# Interface replacements in a minibinder against a NusB/RsmB/TIM44 domain

The target was a NusB/RsmB/TIM44 domain-containing protein from Candidatus Aminicenantes bacterium.

Target sequence: MFRIKYSREVALKLLYLIDANHIVDADPGELLQENAVFFKGLNDVESGYVFKILEQILASRNEIDEAISDRLIGWRFSRLNVIERNLLRLGVAESRFNDQRAVIIDDIVRMAKKYGDLDSFRIVNAVLDKVIP

Starting minibinder: DDDDDDVVVVEGTAEVKDKKGTKTISVRYKKDKKSKTAEAEVEIKDDDDDDDDEDEEEANAIVEELLKKGLLKGMTPEQVVQFLLLLLGPPPQ

Co-folded model of the target and the binder:
């Protein structure tokens, strides 16, 4: 059973932890194992998907952030709140190994509506539409 | 300037809908600026069911583990509340 939306939510939660605690050098496997207690019922398939997302971001954070920053019109990357910037990182990272572009963007926009500020989904949708080919 | 002025309290709430109905998650985070000690408390209410005590105990156990691991100390009080509401949000489908 693969609840891909759950994998994306777990990834966002871990990305929040990484970002807010300024973690720059981490092994994605160790990070996931050390924090597994917080994610009830996460199975091996779902955990493997989270691992792939984390691997992309931890290996390529500067490149991913630059790609996002290049698509921000009228906004600076540093003005994105924690939810916004990590949803964007999640979308870019996942798109590197999952070609279902529209499904990825739709689910990340859903999370932006749920967890972000009132207008977060607009920024997230606009940037992902441009940065994910 | 007594102890009250050195303490930051931030609160937040979220509604979570699932198959059983609507739950309200309330988070309260208190940080003492002098000692840098912090505590967090989660309350979960379900209008139709008293089983919220089990969910609430689980949520507060998660919060205690986060505090023990030092995973909240890098966050602002507002970020802690936001993160806890994010973490404790809707269950998997």
């Amino acid at each position: 059973m693969f609840r891909i939306k759950y994998s994306r939510e777990v990834a966002l939660k871990l990305l929040y932890l990484i970002d807010a605690n300024h973690i720059v050098d981490a092994d994605p496997g160790e990070l996931l194992q050390e924090n597994a207690v917080f994610f009830k019922g996460l199975n091996d398939v779902e955990s493997g998907y989270v691992f792939k997302i984390l691997e992309q971001i931890l290996a390529s954070r500067n490149e991913i952030d630059e790609a996002i920053s290049d698509r921000l019109i009228g906004w600076r990357f540093s003005r994105l709140n924690v939810i916004e910037r990590n949803l964007l990182r999640l979308g870019v990272a996942e798109s590197r190994f999952n070609d279902q572009r529209a499904v990825i963007i739709d689910d990340i926009v859903r999370m932006a509506k749920k967890y972000g500020d009132l207008d977060s989904f607009r920024i997230v949708n606009a940037v992902l539409d441009k940065v994910i080919p | 300037d007594d102890d009250d002025d050195d303490v930051v309290v931030v609160e937040g709430t979220a509604e979570v809908k699932d198959k059983k109905g609507t739950k309200t998650i309330s988070v309260r985070y208190k940080k003492d600026k002098k000692s840098k000690t912090a505590e967090a408390e989660v309350e979960i209410k379900d209008d139709d069911d008293d089983d919220d005590d089990e969910d609430e105990e689980e949520a507060n156990a998660i919060v205690e583990e986060l505090l023990k691991k030092g995973l909240l100390k890098g966050m602002t009080p507002e970020q802690v509340v936001q993160f806890l509401l994010l973490l404790l949000g809707p269950p998997p489908q």

All structures and outcomes were computed predictions, not laboratory measurements.

## Binder loops and the second helix

The predicted effect of S35->T on binding was neutral. Neither side chain at this loop position made lasting contact with the target. The starting sequence remained the template, the best design so far and the basis for the next.

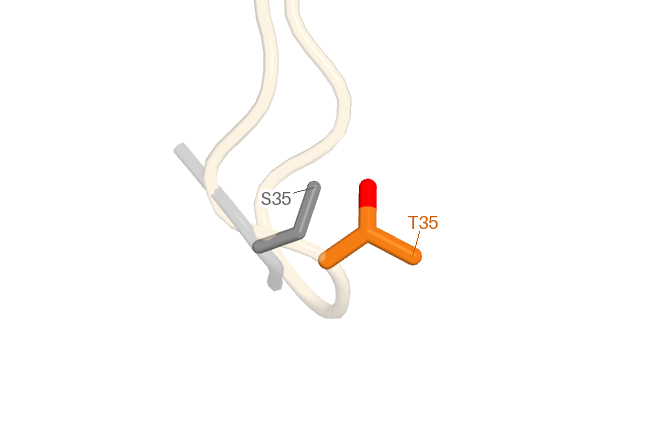
S35->T, with no target residue near enough to draw; close-ups show old side chains in gray, new ones in orange and target residues in blue. Throughout, dashed lines are the polar contacts of just the one model drawn; the text counts only contacts that most of the models share.

Predicted binding by the L87->P design trailed that of the template. Position 87, in the binder's second helix, kept its backbone hydrogen bond to target K13 but left target F39 for Y115. The pose shifted, and binder P90 reached target Y6. Proline fits poorly in helices and may have distorted this one.

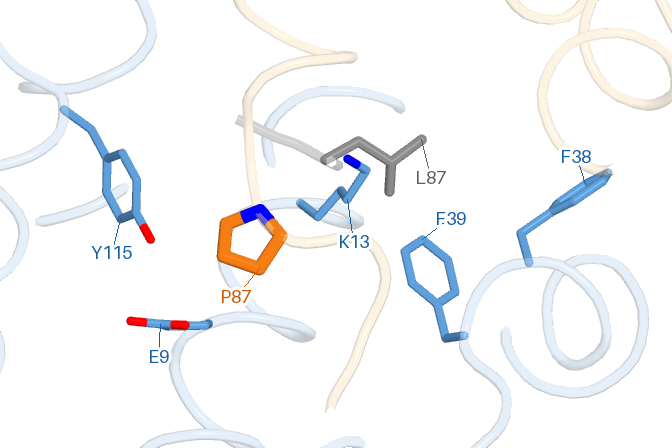
L87->P beside target K13, F39 and Y115.

The replacements L71->K and G74->N tightened the binder's predicted hold. Binder K71 kept the backbone hydrogen bond to target N21, exchanged contact with target F38 for L17, and hydrogen-bonded to target N35. Binder N74 rested against target N21, where glycine had made a backbone hydrogen bond, while binder K69 lost its contacts with target E34 and F38. The new polar contact may have helped, although neither replacement was made alone. This design became the template.

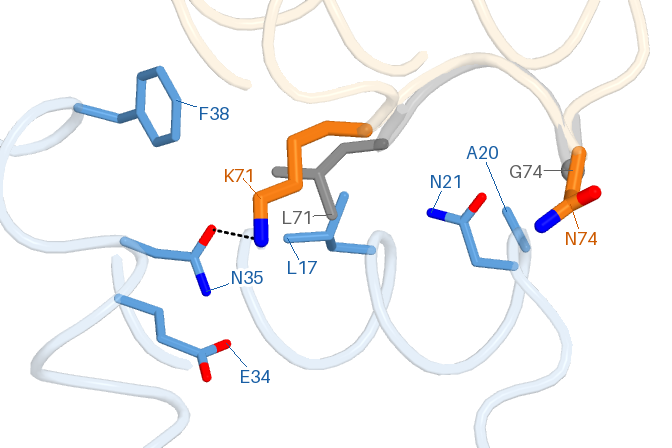
L71->K and G74->N among target L17, N21, E34, N35 and F38.

A design carrying Q82->R and P92->E was predicted to bind as strongly as the template. Binder R82 stayed against target Y16 without the former hydrogen bond, reached target I83 and formed a salt bridge with target D117. Binder E92 left target Y6 and only grazed K114, and binder L87 lost target F39. Gains and losses may have cancelled, and neither replacement was kept.

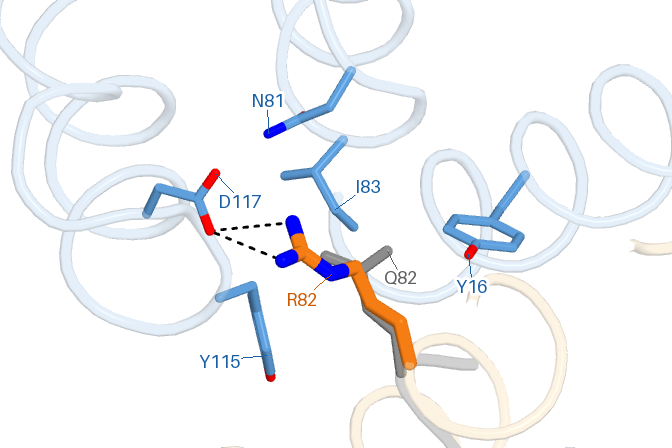
Q82->R near target Y16, I83 and D117.

Computed binding with P90->T held level. Proline had leaned on target K114, whereas threonine met target Y6, E9 and K13 and hydrogen-bonded to E9. Binder L87 also settled against target K13. The added contacts brought no evident benefit, and the template was unchanged.

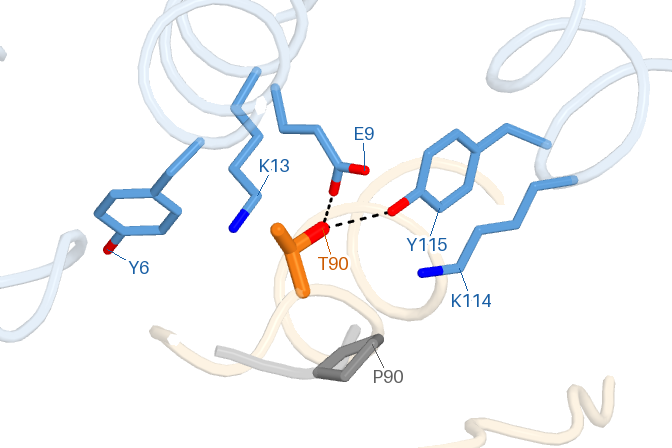
P90->T with target Y6, E9, K13 and K114.

## The target's phenylalanine patch and the binder's tail

The predicted effect of E58->Q with L87->A was strongly negative. Glutamine gave up the salt bridge to target K40. Alanine only brushed target K13 and F38, where leucine had made a backbone hydrogen bond to K13 and covered target F39. Elsewhere, binder K71 and M75 lost target N35 and L17, respectively, while binder N74 gained a hydrogen bond to target N21 and binder F83 met target F38. Lost charge pairing and reduced nonpolar bulk were both possible causes.

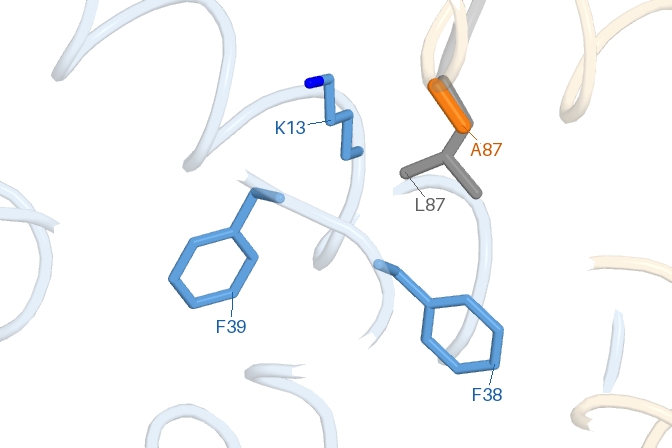
L87->A beside target K13, F38 and F39.

Modelled binding by the Q93->L design resembled that of the template, which was retained. Neither terminal residue engaged the target consistently, so the added hydrophobic surface apparently went unused.

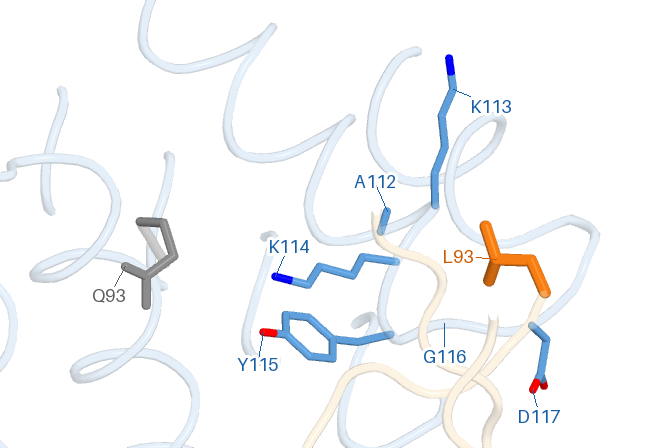
Q93->L near target K113, K114 and Y115, with the old binder laid onto the new pose.

The replacements I62->L and K73->Y left the predicted hold neither tighter nor looser. In the binder's first helix, leucine lay against target F38 as the similarly sized isoleucine had. Loop position 73 only skimmed target N21 with either side chain. Neither was carried forward.

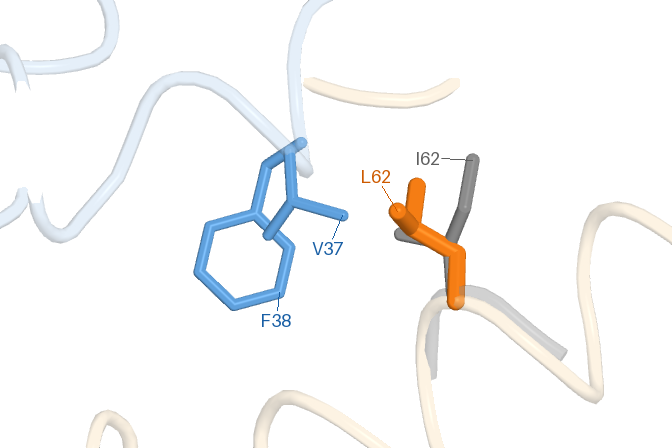
I62->L next to target V37 and F38.

A design carrying G89->M was predicted to bind more strongly than the template. Glycine had made no persistent contact, whereas methionine extended from the binder's tail to target K114 and Y115. Its flexible, nonpolar side chain probably suited the lysine's hydrocarbon stem and the tyrosine ring, outweighing the lost contact between binder L86 and target L12. This design became the template.

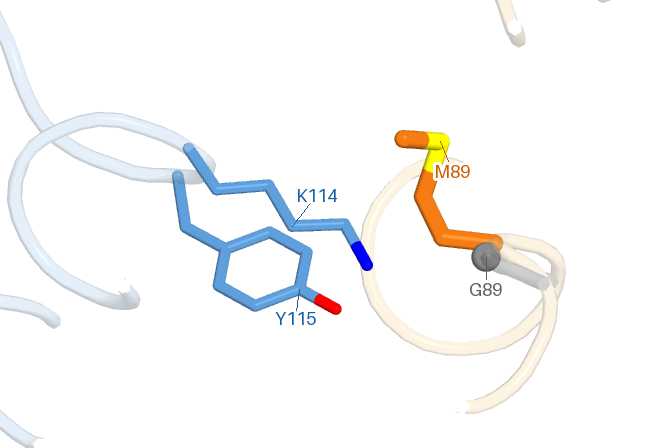
G89->M with target K114 and Y115.

## The connecting loop and its flanking helices

Predicted binding with K71->M worsened. In the current template, binder K71 formed a salt bridge with target E34, hydrogen-bonded to target N35 and lay against target F38. Methionine lost these, touching target L17 and keeping the backbone bond to target N21, while binder N74 lost its own backbone bond to N21. The lysine was kept, its charged tip apparently useful here.

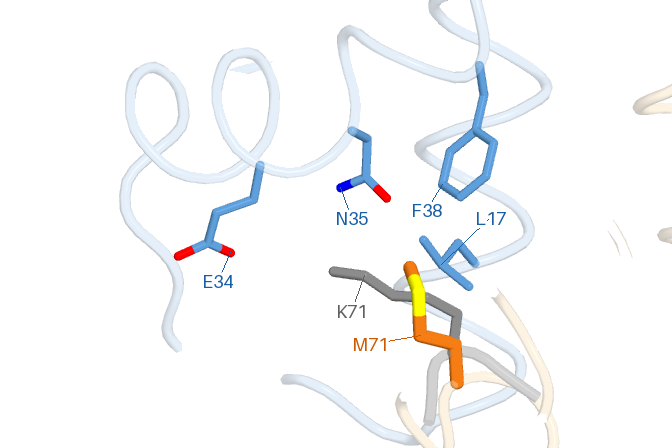
K71->M among target L17, E34, N35 and F38.

The computed effect of E58->M with E65->I was neutral, and the template stood. Methionine abandoned the salt bridge to target K40, while isoleucine preserved contact with target F38. The bridge thus seemed dispensable, which pointed to L87->A as the likelier cause of the earlier large loss, without isolating it.

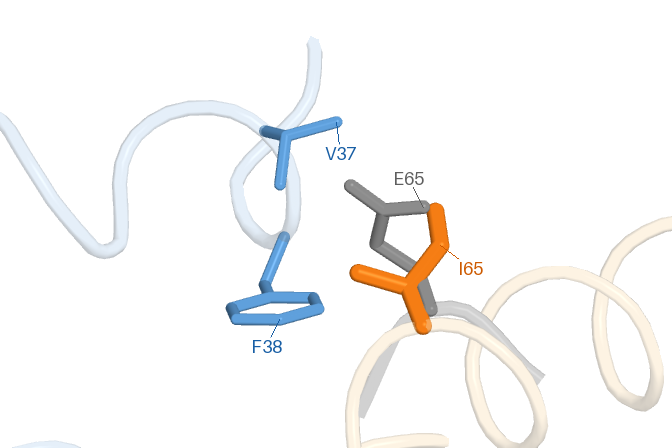
E65->I beside target V37 and F38.

Predicted binding by the design with E65->V and L86->K fell far behind that of the template. Binder E65 had touched target F38, and binder L86 had nestled among target K13, Y16 and Y115. The new complex could not be placed reliably, so its contacts were unknown. Because position 65 had accepted isoleucine, a charge at 86, between aromatic rings and near another lysine, was the more plausible cause.

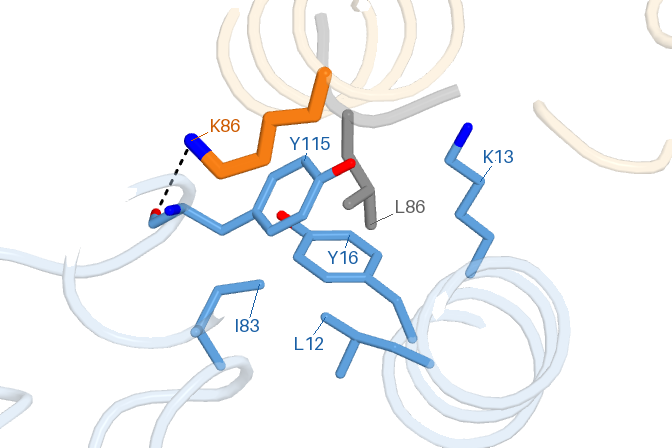
L86->K with target K13, Y16 and Y115.

The replacement K69->R neither tightened nor loosened the modelled hold. Lysine had made only glancing contact with target E34, V37 and F38, whereas arginine hydrogen-bonded to the E34 backbone. That bond may have been too exposed to water to matter, and arginine was not adopted.

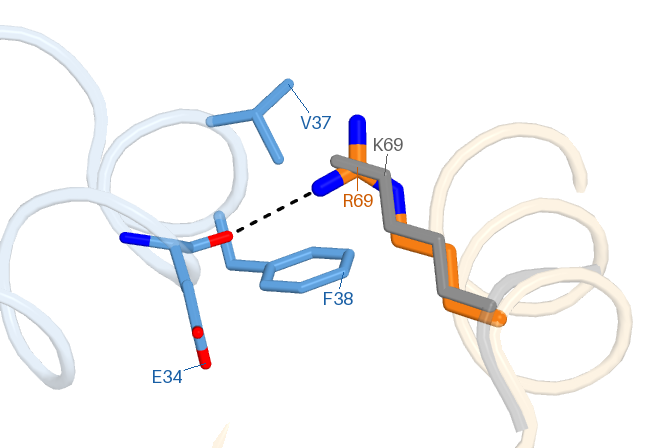
K69->R near target E34, V37 and F38.

## Around target Y16, N21 and K114

A design carrying N74->H and M89->Y was predicted to bind about as strongly as the template, which stayed in place. Histidine reproduced asparagine's backbone hydrogen bond and contact with target N21. Tyrosine covered target K114 and Y115 as methionine had, suggesting that this surface accepted more than one large side chain.

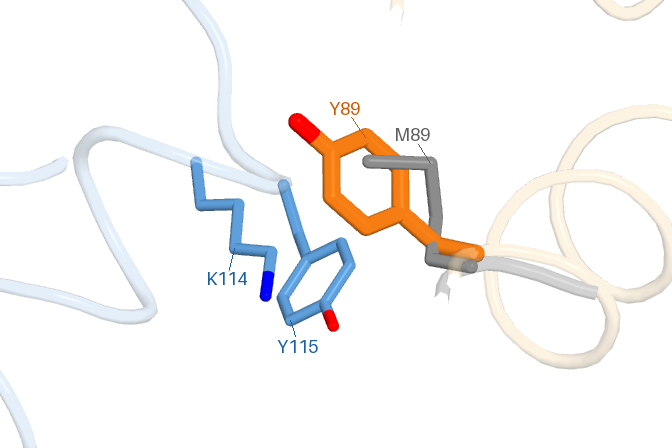
M89->Y against target K114 and Y115.

Predicted binding with F83->K worsened sharply. The phenylalanine had projected from the binder's second helix onto target Y16 and L17. With lysine, no trustworthy bound arrangement emerged. This nonpolar patch probably could not accommodate a charge in place of the ring.

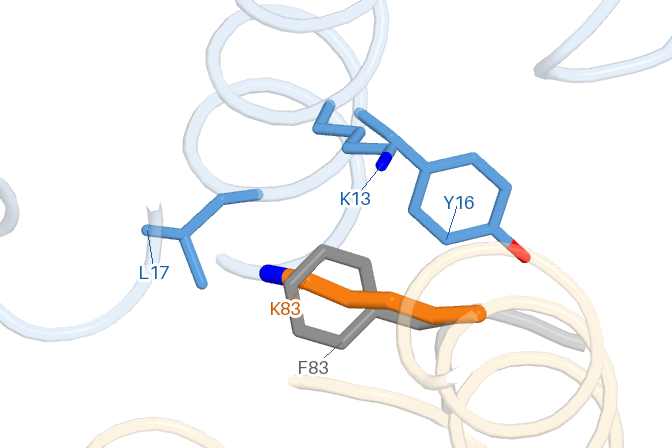
F83->K near target K13, Y16 and L17, with the variant laid onto the earlier design's pose.

The modelled effect of F83->W with P92->D was negative. Tryptophan retained target Y16 and L17 and hydrogen-bonded to the backbone of target K13, while another backbone bond to K13 passed from binder L87 to L86. Binder P92 had contacted target K5, Y6, E9 and R110. Aspartate instead formed salt bridges with target R110 and K114 but sat near the like charge of E9. Repulsion, lost proline contacts or the larger ring could each have contributed.

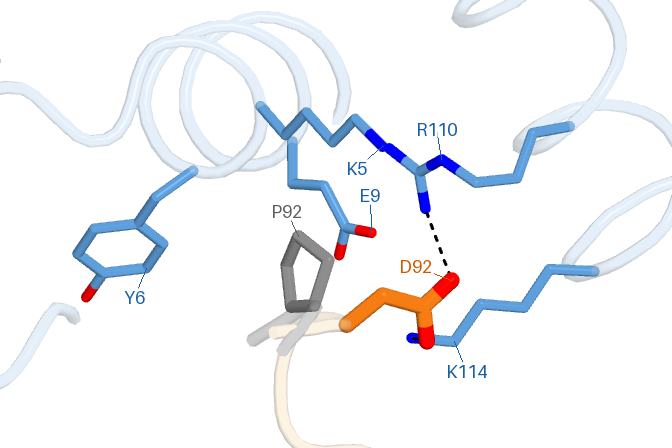
P92->D among target Y6, E9, R110 and K114.

Computed binding by the design with M75->Y and L87->H trailed that of the template by a wide margin. Tyrosine kept target A20, exchanged target L17 for Y16 and hydrogen-bonded to target N21. Histidine moved from target F39 to F38 and lost the backbone bond to target K13. Binder N74 also lost target N21, and binder E58 its bridge to target K40. Either more polar ring may have fitted poorly where an aliphatic side chain had sat.

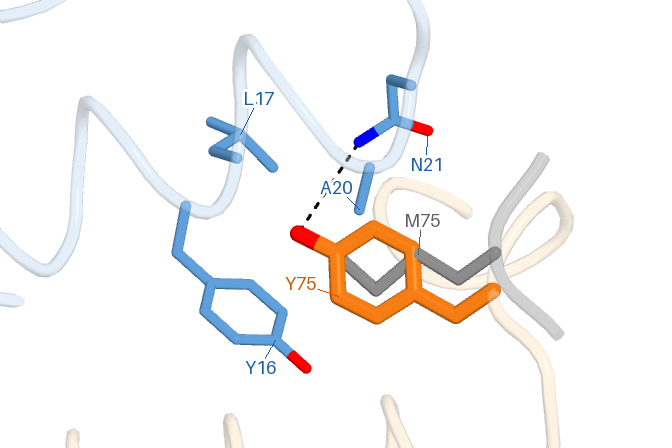
M75->Y beside target Y16, L17, A20 and N21.

The replacement Q79->L left the predicted hold about the same and was not kept. Leucine preserved the backbone hydrogen bond to target Y16 and contact with Y16 and A20, and added target V82. Binder M75 shifted from target L17 to Y16 and N21, and target K13 gained contact with binder F83 but lost its bond to binder L87. These rearrangements may have offset the added nonpolar contact.

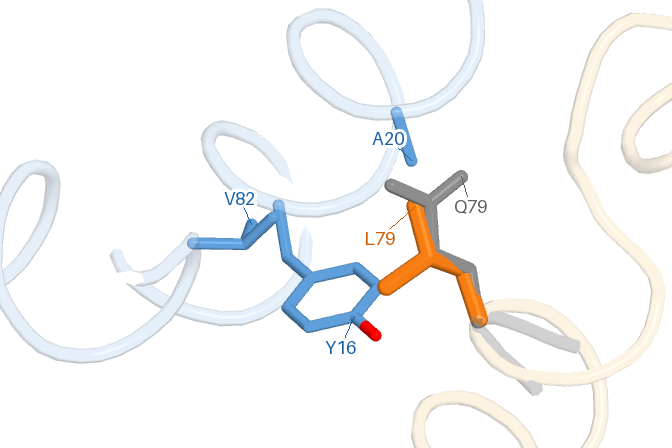
Q79->L with target Y16, A20 and V82.

A design carrying N74->F was predicted to bind as strongly as the template and did not displace it. Phenylalanine, like asparagine and histidine, lay against target N21 and bonded to it through the backbone, so side-chain identity seemed to matter little.

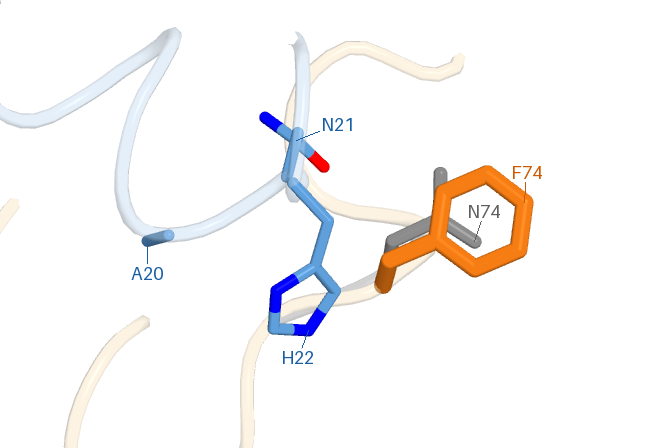
N74->F near target A20, N21 and H22.

## The whole interface

The best design overall carried L71->K, G74->N and G89->M. It was predicted to bind better than the starting minibinder, and its interface was modelled with confidence.

Best design: DDDDDDVVVVEGTAEVKDKKGTKTISVRYKKDKKSKTAEAEVEIKDDDDDDDDEDEEEANAIVEELLKKGKLKNMTPEQVVQFLLLLLMPPPQ

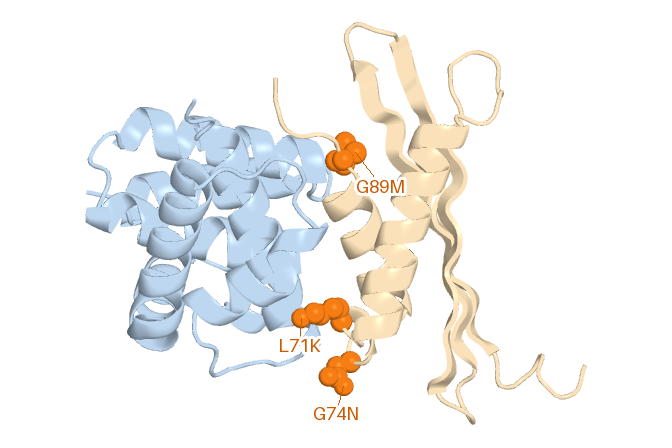
The whole final complex, with the target in pale blue, the binder in pale orange and side chains that differ from the start as orange spheres.

The predictions favored a nonpolar core on the binder: F83 against target Y16 and L17, L86 among target K13, Y16 and Y115, L87 on target F39, and M75 on target L17 and A20. Around it, they favored lysine at binder position 71, facing target E34 and N35, and a large side chain such as methionine or tyrosine at 89, over target K114 and Y115. Binder positions 62 and 65 accepted aliphatic residues beside target F38, while binder positions 58, 69, 74, 79, 82 and 90 tolerated the alternatives in at least one design without a gain.

The predictions argued against lysine at binder position 83, proline at 87 and methionine at 71. On the less certain evidence of paired replacements, they also disfavored lysine at 86, alanine or histidine at 87, tyrosine at 75, and tryptophan at 83 combined with aspartate at 92.